# Shaping an antibody interface against a tail assembly chaperone

The target is a tail assembly chaperone from Actinomycetes, or possibly one domain of it. The site is largely helical, with leucine, valine and isoleucine side chains set among acidic residues. The binder is an antibody Fv.

Target sequence: MSTIDMDAILAQRKEATGSADTFTFTFKAQQWTCKDPITAEDEWKDGLLDLDTDVEVAEYYMGEDQYAKFLEAGGRAGYVILAINQYMQKMRQDNEDGRPTRRSTSSARRRKR

Starting design: VH: QVQLVQSGAEVKKPGASVKVSCKASGYNSSNYLLNWMRQAPGQGLEWMGWILSLTRDTKYADKFQGRVTFTLDTSISTAYMELSRLRSDDTAVYYCARSTPKYPYRQYWGQGTLVTVSS VL: DVVMTQSPLSLPVTLGQPASISCRSSQSLDPSDPKTSLHWYLQKPGQSPQLLIYKYSNRASGVPDRFSGSGSGTDFTLKISRVEAEDVGVYYCMQWRYSTATFGQGTKLEIK

Modelled complex:
């Protein structure tokens, strides 16, 4: 019997990032936070349909205030897009077929995280 | 200018699955809808659904809900459409088409992939 | 899903004469609602579809002014004031309503 415990999954995400609905990336030894489209409300996801440019997307994911600080730190919209794509690719691989990634000889696979 | 190149023709038996690829080249926005359509021989166009690049959210036309899956591998600029439990009336040319979400009607189309389902 | 019904399905036309293609939607499409819209495409023989008219009446870039679109609610029309040989192909209306799309069955325009 396999039952997915969503409460536990959301609690684990909140423990790791401080929020169940965000993901983070590191730039210049600082963590930066983006809205997580996997757990985001439908209304937030619908807002992406009104955006066109990478700048609009990056600001939407990070929020106006944080994005301004990210730019001051030397960040660029393209870095946020890279982070989004890396995150979604990782999450899509883990979720796409419903199966764990095949075991490999990689030591990273054996270590938690 | 984005260009879309699809995988080659396939012949399948009823009950099997098919996975069509759609590789993008050229410069374009990273926020896009990747649509899939099909066209049976001598028939009109049929919209199957889309996948949104930056969320991986999907919309499927009711007719295909439960049988079709759209995926992306952005590391190789490739989209995939998988259709399962094939029937003979799934014989068609399958197209991918890309647009920005704000202007979904301005589409760049792939060349099409013929999928033939025969017993 | 929204159903789009085109008529006629076959349209033989003499060169230089006008042509008219009708498209009916099972759900209302409201020009004042940005989440609903109606578009027209032409698929020439051996080609992928190309955009003719977007958002009811706007001609796409490069489309001659002999093409026009009109209509609202559930009834829409594409008109060609003078048919030319290059206009041969299959015309589709396509609706977009709340992030989903549906094509009409197509109207095959031929020179008789």
């Amino acid at each position: 019997m396999s039952t997915i415990d969503m409460d536990a999954i959301l609690a684990q995400r909140k423990e790791a990032t401080g929020s169940a609905d965000t993901f983070t990336f590191t730039f210049k030894a600082q963590q930066w936070t983006c809205k997580d489209p996997i757990t985001a409300e439908d209304e937030w996801k619908d807002g992406l349909l009104d955006l066109d440019t990478d700048v609009e997307v990056a600001e939407y994911y990070m929020g106006e205030d944080q994005y301004a600080k990210f730019l001051e730190a030397g960040g660029r919209a393209g870095y946020v897009i890279l982070a989004i794509n890396q995150y979604m690719q990782k999450m899509r691989q883990d979720n796409e077929d419903g199966r764990p990634t095949r075991r490999s000889t990689s030591s990273a696979r054996r270590r938690k995280r | 200018q984005v260009q879309l190149v699809q995988s080659g023709a396939e012949v399948k038996k009823p009950g099997a699955s098919v996975k069509v690829s759609c590789k993008a080249s050229g410069y374009n926005s990273s926020n896009y809808l990747l649509n899939w359509m099909r066209q049976a021989p001598g028939q009109g166009l049929e919209w199957m659904g889309w996948i949104l690049s930056l969320t991986r959210d999907t919309k499927y036309a009711d007719k295909f809900q439960g049988r079709v899956t759209f995926t992306l591998d952005t590391s190789i600029s490739t989209a995939y459409m998988e259709l399962s439990r094939l029937r003979s009336d799934d014989t068609a040319v399958y197209y991918c088409a890309r647009s920005t979400p704000k202007y979904p009607y301005r589409q760049y189309w792939g060349q099409g992939t013929l999928v033939t389902v025969s017993s | 899903d929204v159903v789009m019904t085109q008529s006629p399905l076959s349209l033989p036309v003499t060169l230089g004469q006008p042509a008219s293609i009708s498209c009916r939607s099972s759900q209302s499409l409201d020009p004042s609602d940005p989440k609903t819209s109606l578009h027209w495409y032409l698929q020439k023989p051996g080609q992928s579809p190309q955009l003719l008219i977007y958002k009811y009446s706007n001609r796409a870039s490069g489309v001659p002014d002999r093409f026009s679109g009109s209509g609202s609610g559930t009834d829409f029309t594409l008109k060609i004031s003078r048919v030319e040989a290059e206009d041969v192909g299959v015309y589709y209306c396509m609706q977009w309503r709340y992030s989903t799309a549906t094509f009409g069955q197509g109207t095959k325009l031929e020179i008789k």

Residues are numbered sequentially along each chain, without an antibody numbering scheme. All structures and binding outcomes come from computation rather than experiment. Each candidate is built on, and compared with, the best design so far.

## The heavy-chain loops around the target's L48 to V57 stretch

The first candidate combines heavy-chain N31E and T100V. N31 hydrogen-bonds to the backbone of target L48 and L51 and rests on target V57, while T100 only grazes target D52. Introducing the pair sharply decreases predicted affinity, and no reliable binding pose emerges. Glutamate lacks asparagine's hydrogen-bond donor and brings negative charge to an acidic surface, a plausible cause, although this candidate alone cannot separate the mutations.

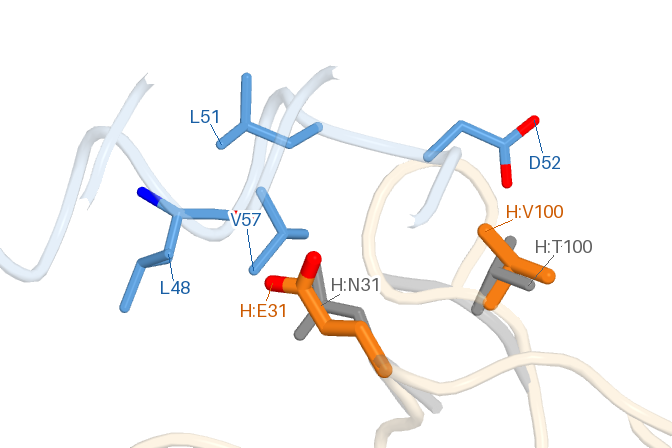
Heavy-chain N31E and T100V with target L48, L51, D52 and V57, showing old side chains in gray, new ones in orange and target residues in blue. In every panel, a dashed line is a polar contact in that particular model; the text counts only contacts that most of the models share.

Heavy-chain S30M and P101I replace a serine that hydrogen-bonds to target D54 and a proline that lies against target L49. The complex is predicted to be much looser than with the starting design, and its geometry is uncertain. Losing the hydrogen bond, the proline's restraint on the loop, or both could account for this.

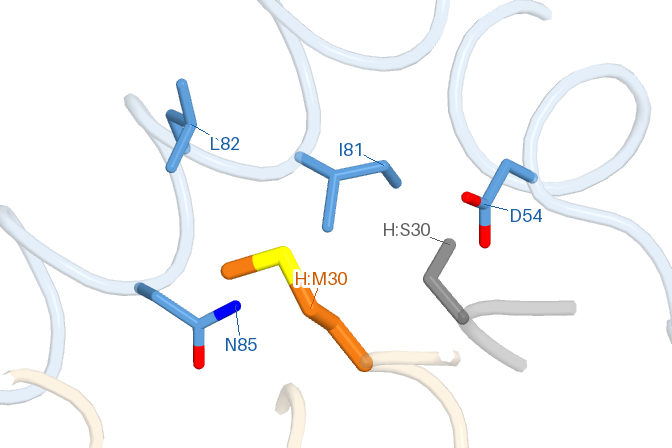
Heavy-chain S30M with target D54, I81, L82 and N85.

Heavy-chain T100V now appears alone, replacing the threonine that grazes target D52. The variant is expected to roughly equal the starting design, and it is not kept. The pose shifts, V100 packs against D52, and heavy-chain S30 meets target I81, without evident benefit. This neutrality points to N31E as the main liability in the first candidate.

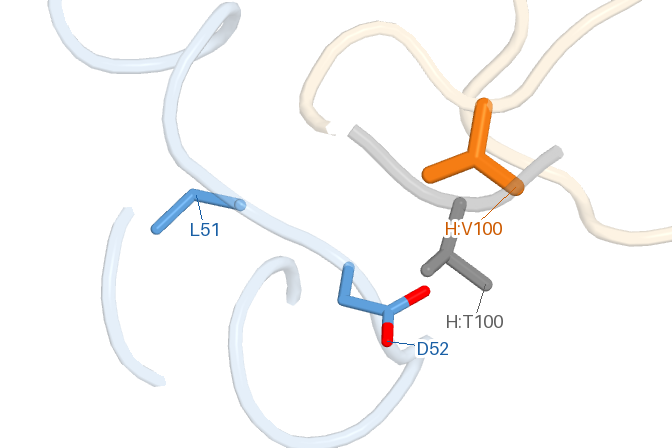
Heavy-chain T100V with target L51 and D52.

Two mutations follow, heavy-chain L54I and T100I. L54 sits against target V57 and I84, with its backbone hydrogen-bonded to target Y61, while T100 hardly reaches target D52. The computed outcome is a decline in binding, with no dependable pose. Isoleucine branches closer to the backbone than leucine and may fit this hydrophobic patch less well, though T100I could also contribute.

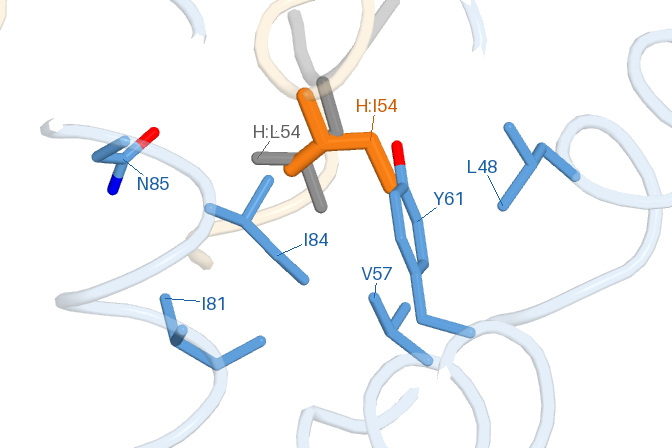
Heavy-chain L54I with target V57, Y61, I81 and I84.

Heavy-chain D57M and T100Y replace an aspartate that packs and forms a salt bridge with target K45, and the threonine beside target D52. Modelled association is disfavored relative to the starting design, and the binder cannot be placed with confidence. Methionine cannot preserve the charge pair and tyrosine may crowd the loop, so either could be responsible.

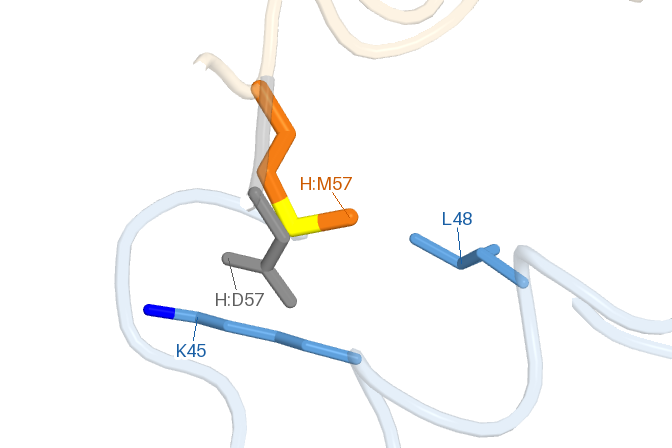
Heavy-chain D57M with target K45 and L48.

## CDR-H1, CDR-H2 and the target helices

The next candidate carries heavy-chain N31L and R56G. N31 bonds to the backbone of target L48 and L51 and touches target V57, while R56 lies along target M88 and R92 and hydrogen-bonds to target Q89. Introducing these mutations increases predicted affinity, and both are carried forward in the best design so far.

In a shifted pose, L31 packs against target L51 and V57, and G56 only brushes target M88. Heavy-chain S30 gains contact with target I81, while heavy-chain L54 leaves target V57. Leucine offers a nonpolar surface in roughly asparagine's shape, and removing the arginine may let the binder settle differently, but their contributions cannot be separated.

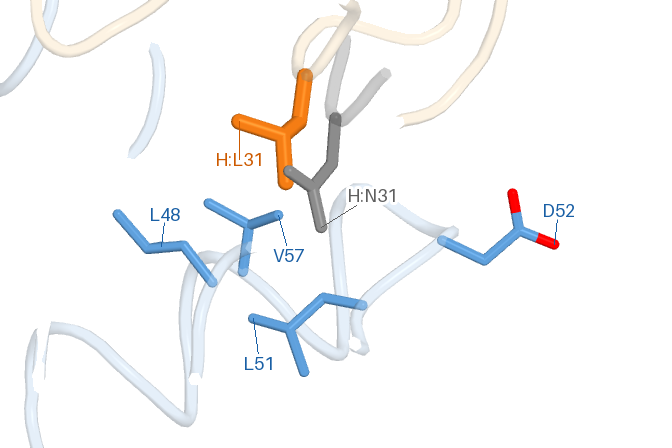
Heavy-chain N31L with target L48, L51, D52 and V57.

Heavy-chain L31T replaces the leucine that now rests on target L51 and V57. The complex is expected to be far looser than with the best design so far, and no trustworthy pose is found. This single mutation shows how sensitive the position is. Threonine is shorter and branches earlier than either leucine or asparagine, so it probably fills the space poorly.

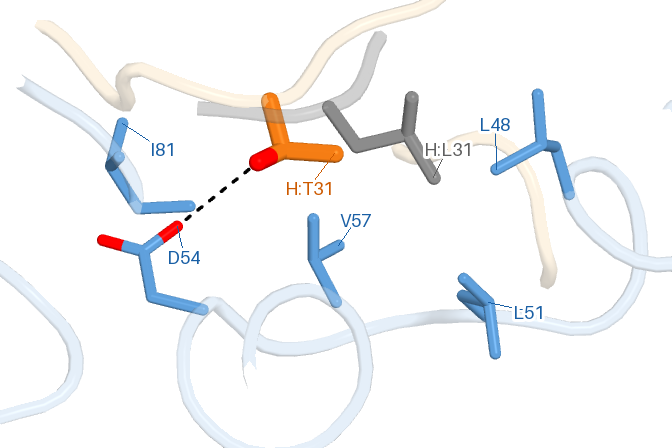
Heavy-chain L31T with target L48, L51, D54 and V57.

Heavy-chain T58V alters a residue with no persistent target contact. Given this mutation, the variant is expected to bind about as well as the best design so far, and it is not retained. V58 also stays clear of the target, which may explain the tolerance. Heavy-chain K102 and Y103 pick up contacts with target D52, to no clear advantage.

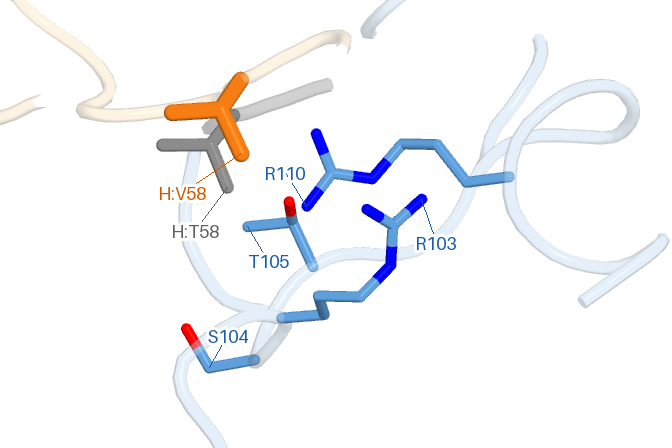
Heavy-chain T58V with target R103, S104, T105 and R110.

Heavy-chain L31F and P101M change the leucine against target L51 and V57 and the proline against target L49. The predicted outcome is a steep decline, leaving the pose unresolved. The aromatic ring may be too bulky, or CDR-H3 may need the rigidity of proline.

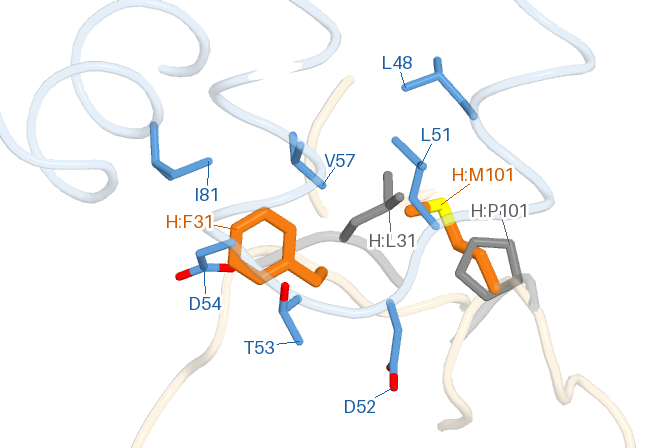
Heavy-chain L31F and P101M with target L48, L51, D52 and V57.

Heavy-chain S30N is paired with G56N. S30 hydrogen-bonds to target D54 through both backbone and side chain and touches target I81, while G56 scarcely meets target M88. Computed association is on par with the best design so far, which stays unchanged. N30 keeps a hydrogen bond to D54 and packs against D54 and I81, and N56 rests on M88. A small hydrogen-bonding residue thus seems adequate at position 30.

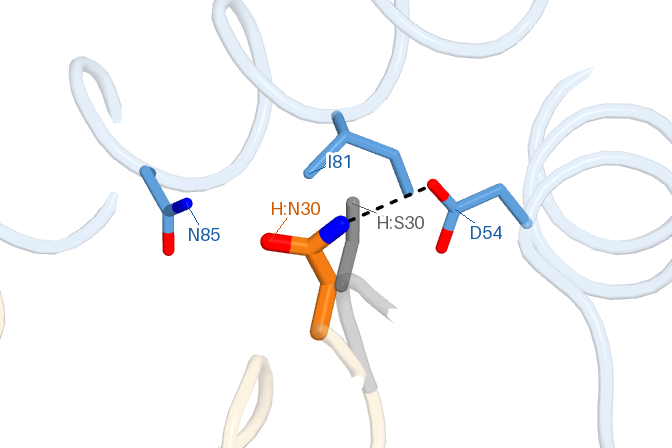
Heavy-chain S30N with target D54, I81 and N85.

Heavy-chain L31M and L54Y replace two leucines. L31 contacts target L51 and V57, and L54 contacts target I81 and I84 while its backbone bonds to target Y61. Introducing the pair greatly decreases predicted affinity, and no reliable contacts can be assigned. Flexible methionine and bulky tyrosine may not reproduce leucine's fit, though neither is tested alone.

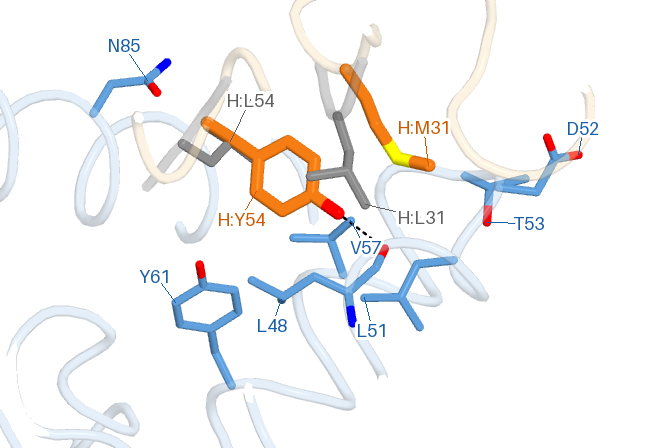
Heavy-chain L31M and L54Y with target L48, L51, V57 and Y61.

Heavy-chain S30I and L54W change the serine bonded to target D54 and the leucine against target I81 and I84. The modelled complex is much looser than with the best design so far and has no well-defined arrangement. Isoleucine cannot make a side-chain hydrogen bond, and tryptophan may overfill the hydrophobic patch; either effect could dominate.

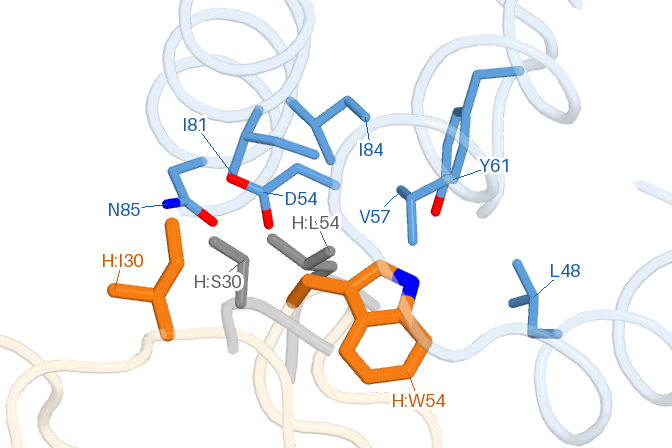
Heavy-chain S30I and L54W with target D54, Y61, I81 and I84.

## CDR-H3 and the surrounding loops

Heavy-chain K59Y is combined with T100V. K59 has no stable target contact, and T100 lightly touches target D52. The variant is expected to surpass the best design so far, and both mutations are carried forward. The pose shifts, with Y59 against target R111 and V100 against D52.

Tyrosine can lie along an arginine, whereas lysine would be repelled by the target's basic tail. The earlier neutrality of T100V suggests a role for K59Y, but that test used a different background, so the credit remains uncertain.

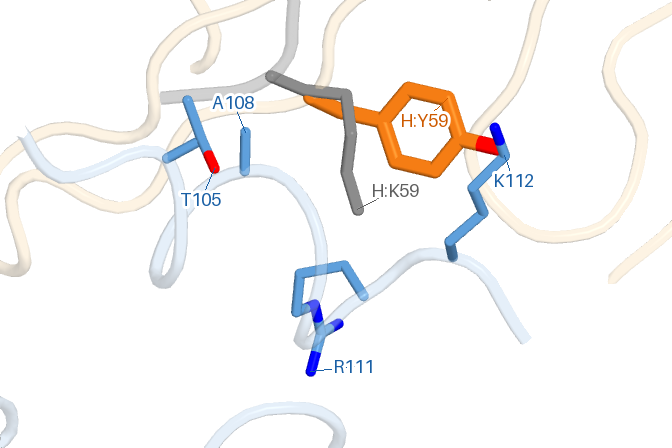
Heavy-chain K59Y with target T105, A108, R111 and K112.

A single mutation, heavy-chain Y105E, replaces a CDR-H3 tyrosine that makes no lasting contact with the target. The predicted outcome is an improvement, and the mutation is kept. E105 makes no steady contact either, but the pose shifts: heavy-chain Y103 packs against target D52, and light-chain K35 forms a salt bridge with target D46. The benefit appears indirect, perhaps arising from altered loop shape or charge.

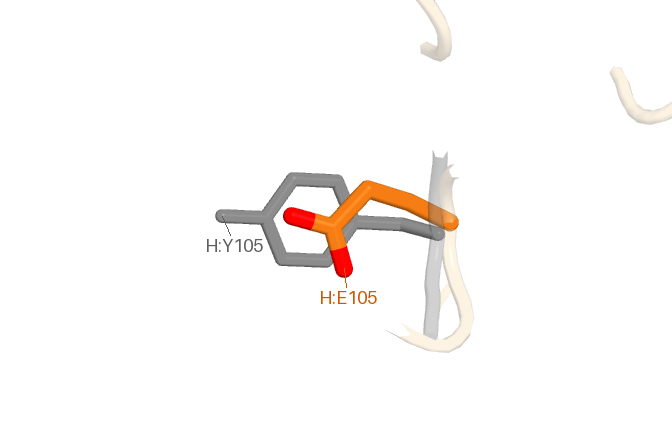
Heavy-chain Y105E, with no target residue near enough to be drawn.

Heavy-chain K102E reverses the charge of a lysine that lies against target D50 and L51 and shares a backbone-to-backbone hydrogen bond with target L49. Predicted association is strongly disfavored relative to the best design so far. E102 touches L49, but the hydrogen bond is gone and its carboxylate sits near D50. Repulsion between the two acids probably displaces this part of the loop.

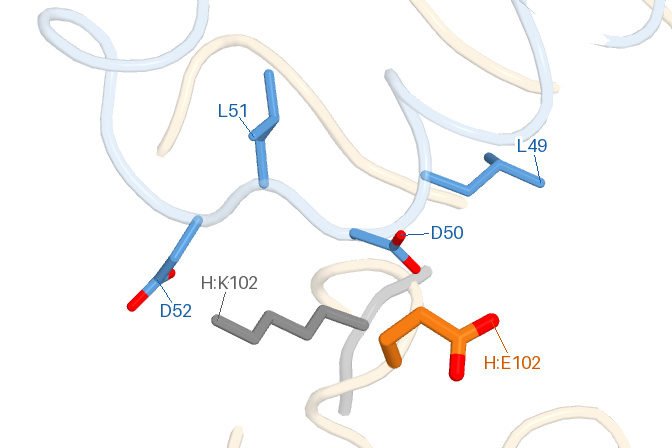
Heavy-chain K102E with target L49, D50, L51 and D52.

Heavy-chain L31F is paired with light-chain W96Y. L31 rests on target L51 and V57, while W96 has no consistent target contact. Introducing these mutations decreases predicted affinity. In a shifted pose, F31 keeps V57 but trades L51 for target L48, Y96 remains unengaged, and heavy-chain K102 gains a salt bridge with target E56. A poorer fit of the larger ring at position 31 is the likelier cause, although an indirect light-chain effect cannot be excluded.

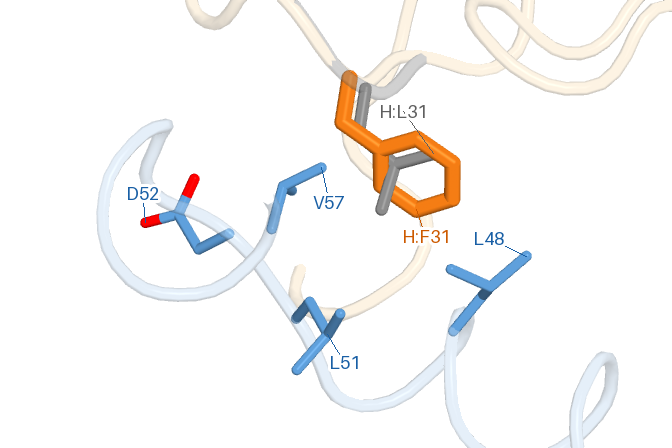
Heavy-chain L31F with target L48, L51, D52 and V57.

## The interface as a whole

The overall best design carries heavy-chain N31L, R56G, K59Y, T100V and Y105E, with the light chain unchanged. It is predicted to bind far better than the starting design, and its interface is modelled with confidence.

Final design: VH: QVQLVQSGAEVKKPGASVKVSCKASGYNSSLYLLNWMRQAPGQGLEWMGWILSLTGDTYYADKFQGRVTFTLDTSISTAYMELSRLRSDDTAVYYCARSVPKYPERQYWGQGTLVTVSS VL: DVVMTQSPLSLPVTLGQPASISCRSSQSLDPSDPKTSLHWYLQKPGQSPQLLIYKYSNRASGVPDRFSGSGSGTDFTLKISRVEAEDVGVYYCMQWRYSTATFGQGTKLEIK

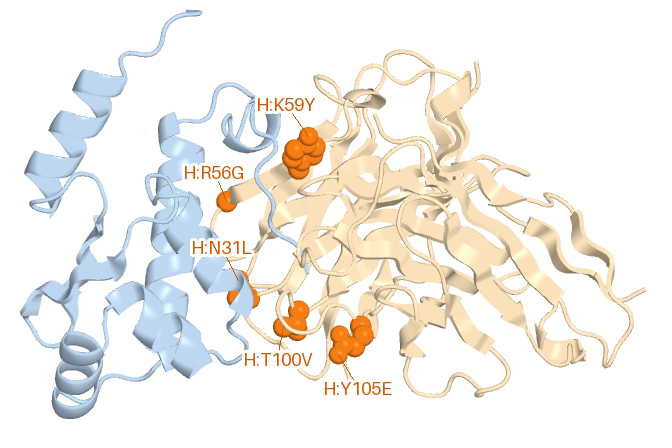
The final complex, with the target in pale blue, the binder in pale orange and side chains that differ from the start as orange spheres.

The predictions favor medium-sized nonpolar side chains on the target's hydrophobic surface: heavy-chain L31 against target L51 and V57, heavy-chain L54 against target I81 and I84, and heavy-chain L52 and P101 against target L49. Around these, they favor a small hydrogen-bond donor, serine or asparagine, at heavy-chain position 30 for target D54. They also favor complementary charges, with heavy-chain D57 facing target K45, heavy-chain K102 beside target D50, and light-chain K35 paired with target D46.

Peripheral positions may help by adjusting the pose, as glutamate at heavy-chain position 105 suggests. The contacts first made by heavy-chain Y59 and V100 are not among those of the final interface, so they are weaker guides.

The clearest things to avoid are acidic residues at heavy-chain positions 31 and 102 and threonine at position 31. Larger or differently shaped replacements for heavy-chain L31 and L54, nonpolar residues at position 30, and loss of D57 or P101 also look unfavorable, though that evidence comes only from paired mutations. Overall, the predictions favor a close-fitting leucine core bordered by matched hydrogen bonds and charges.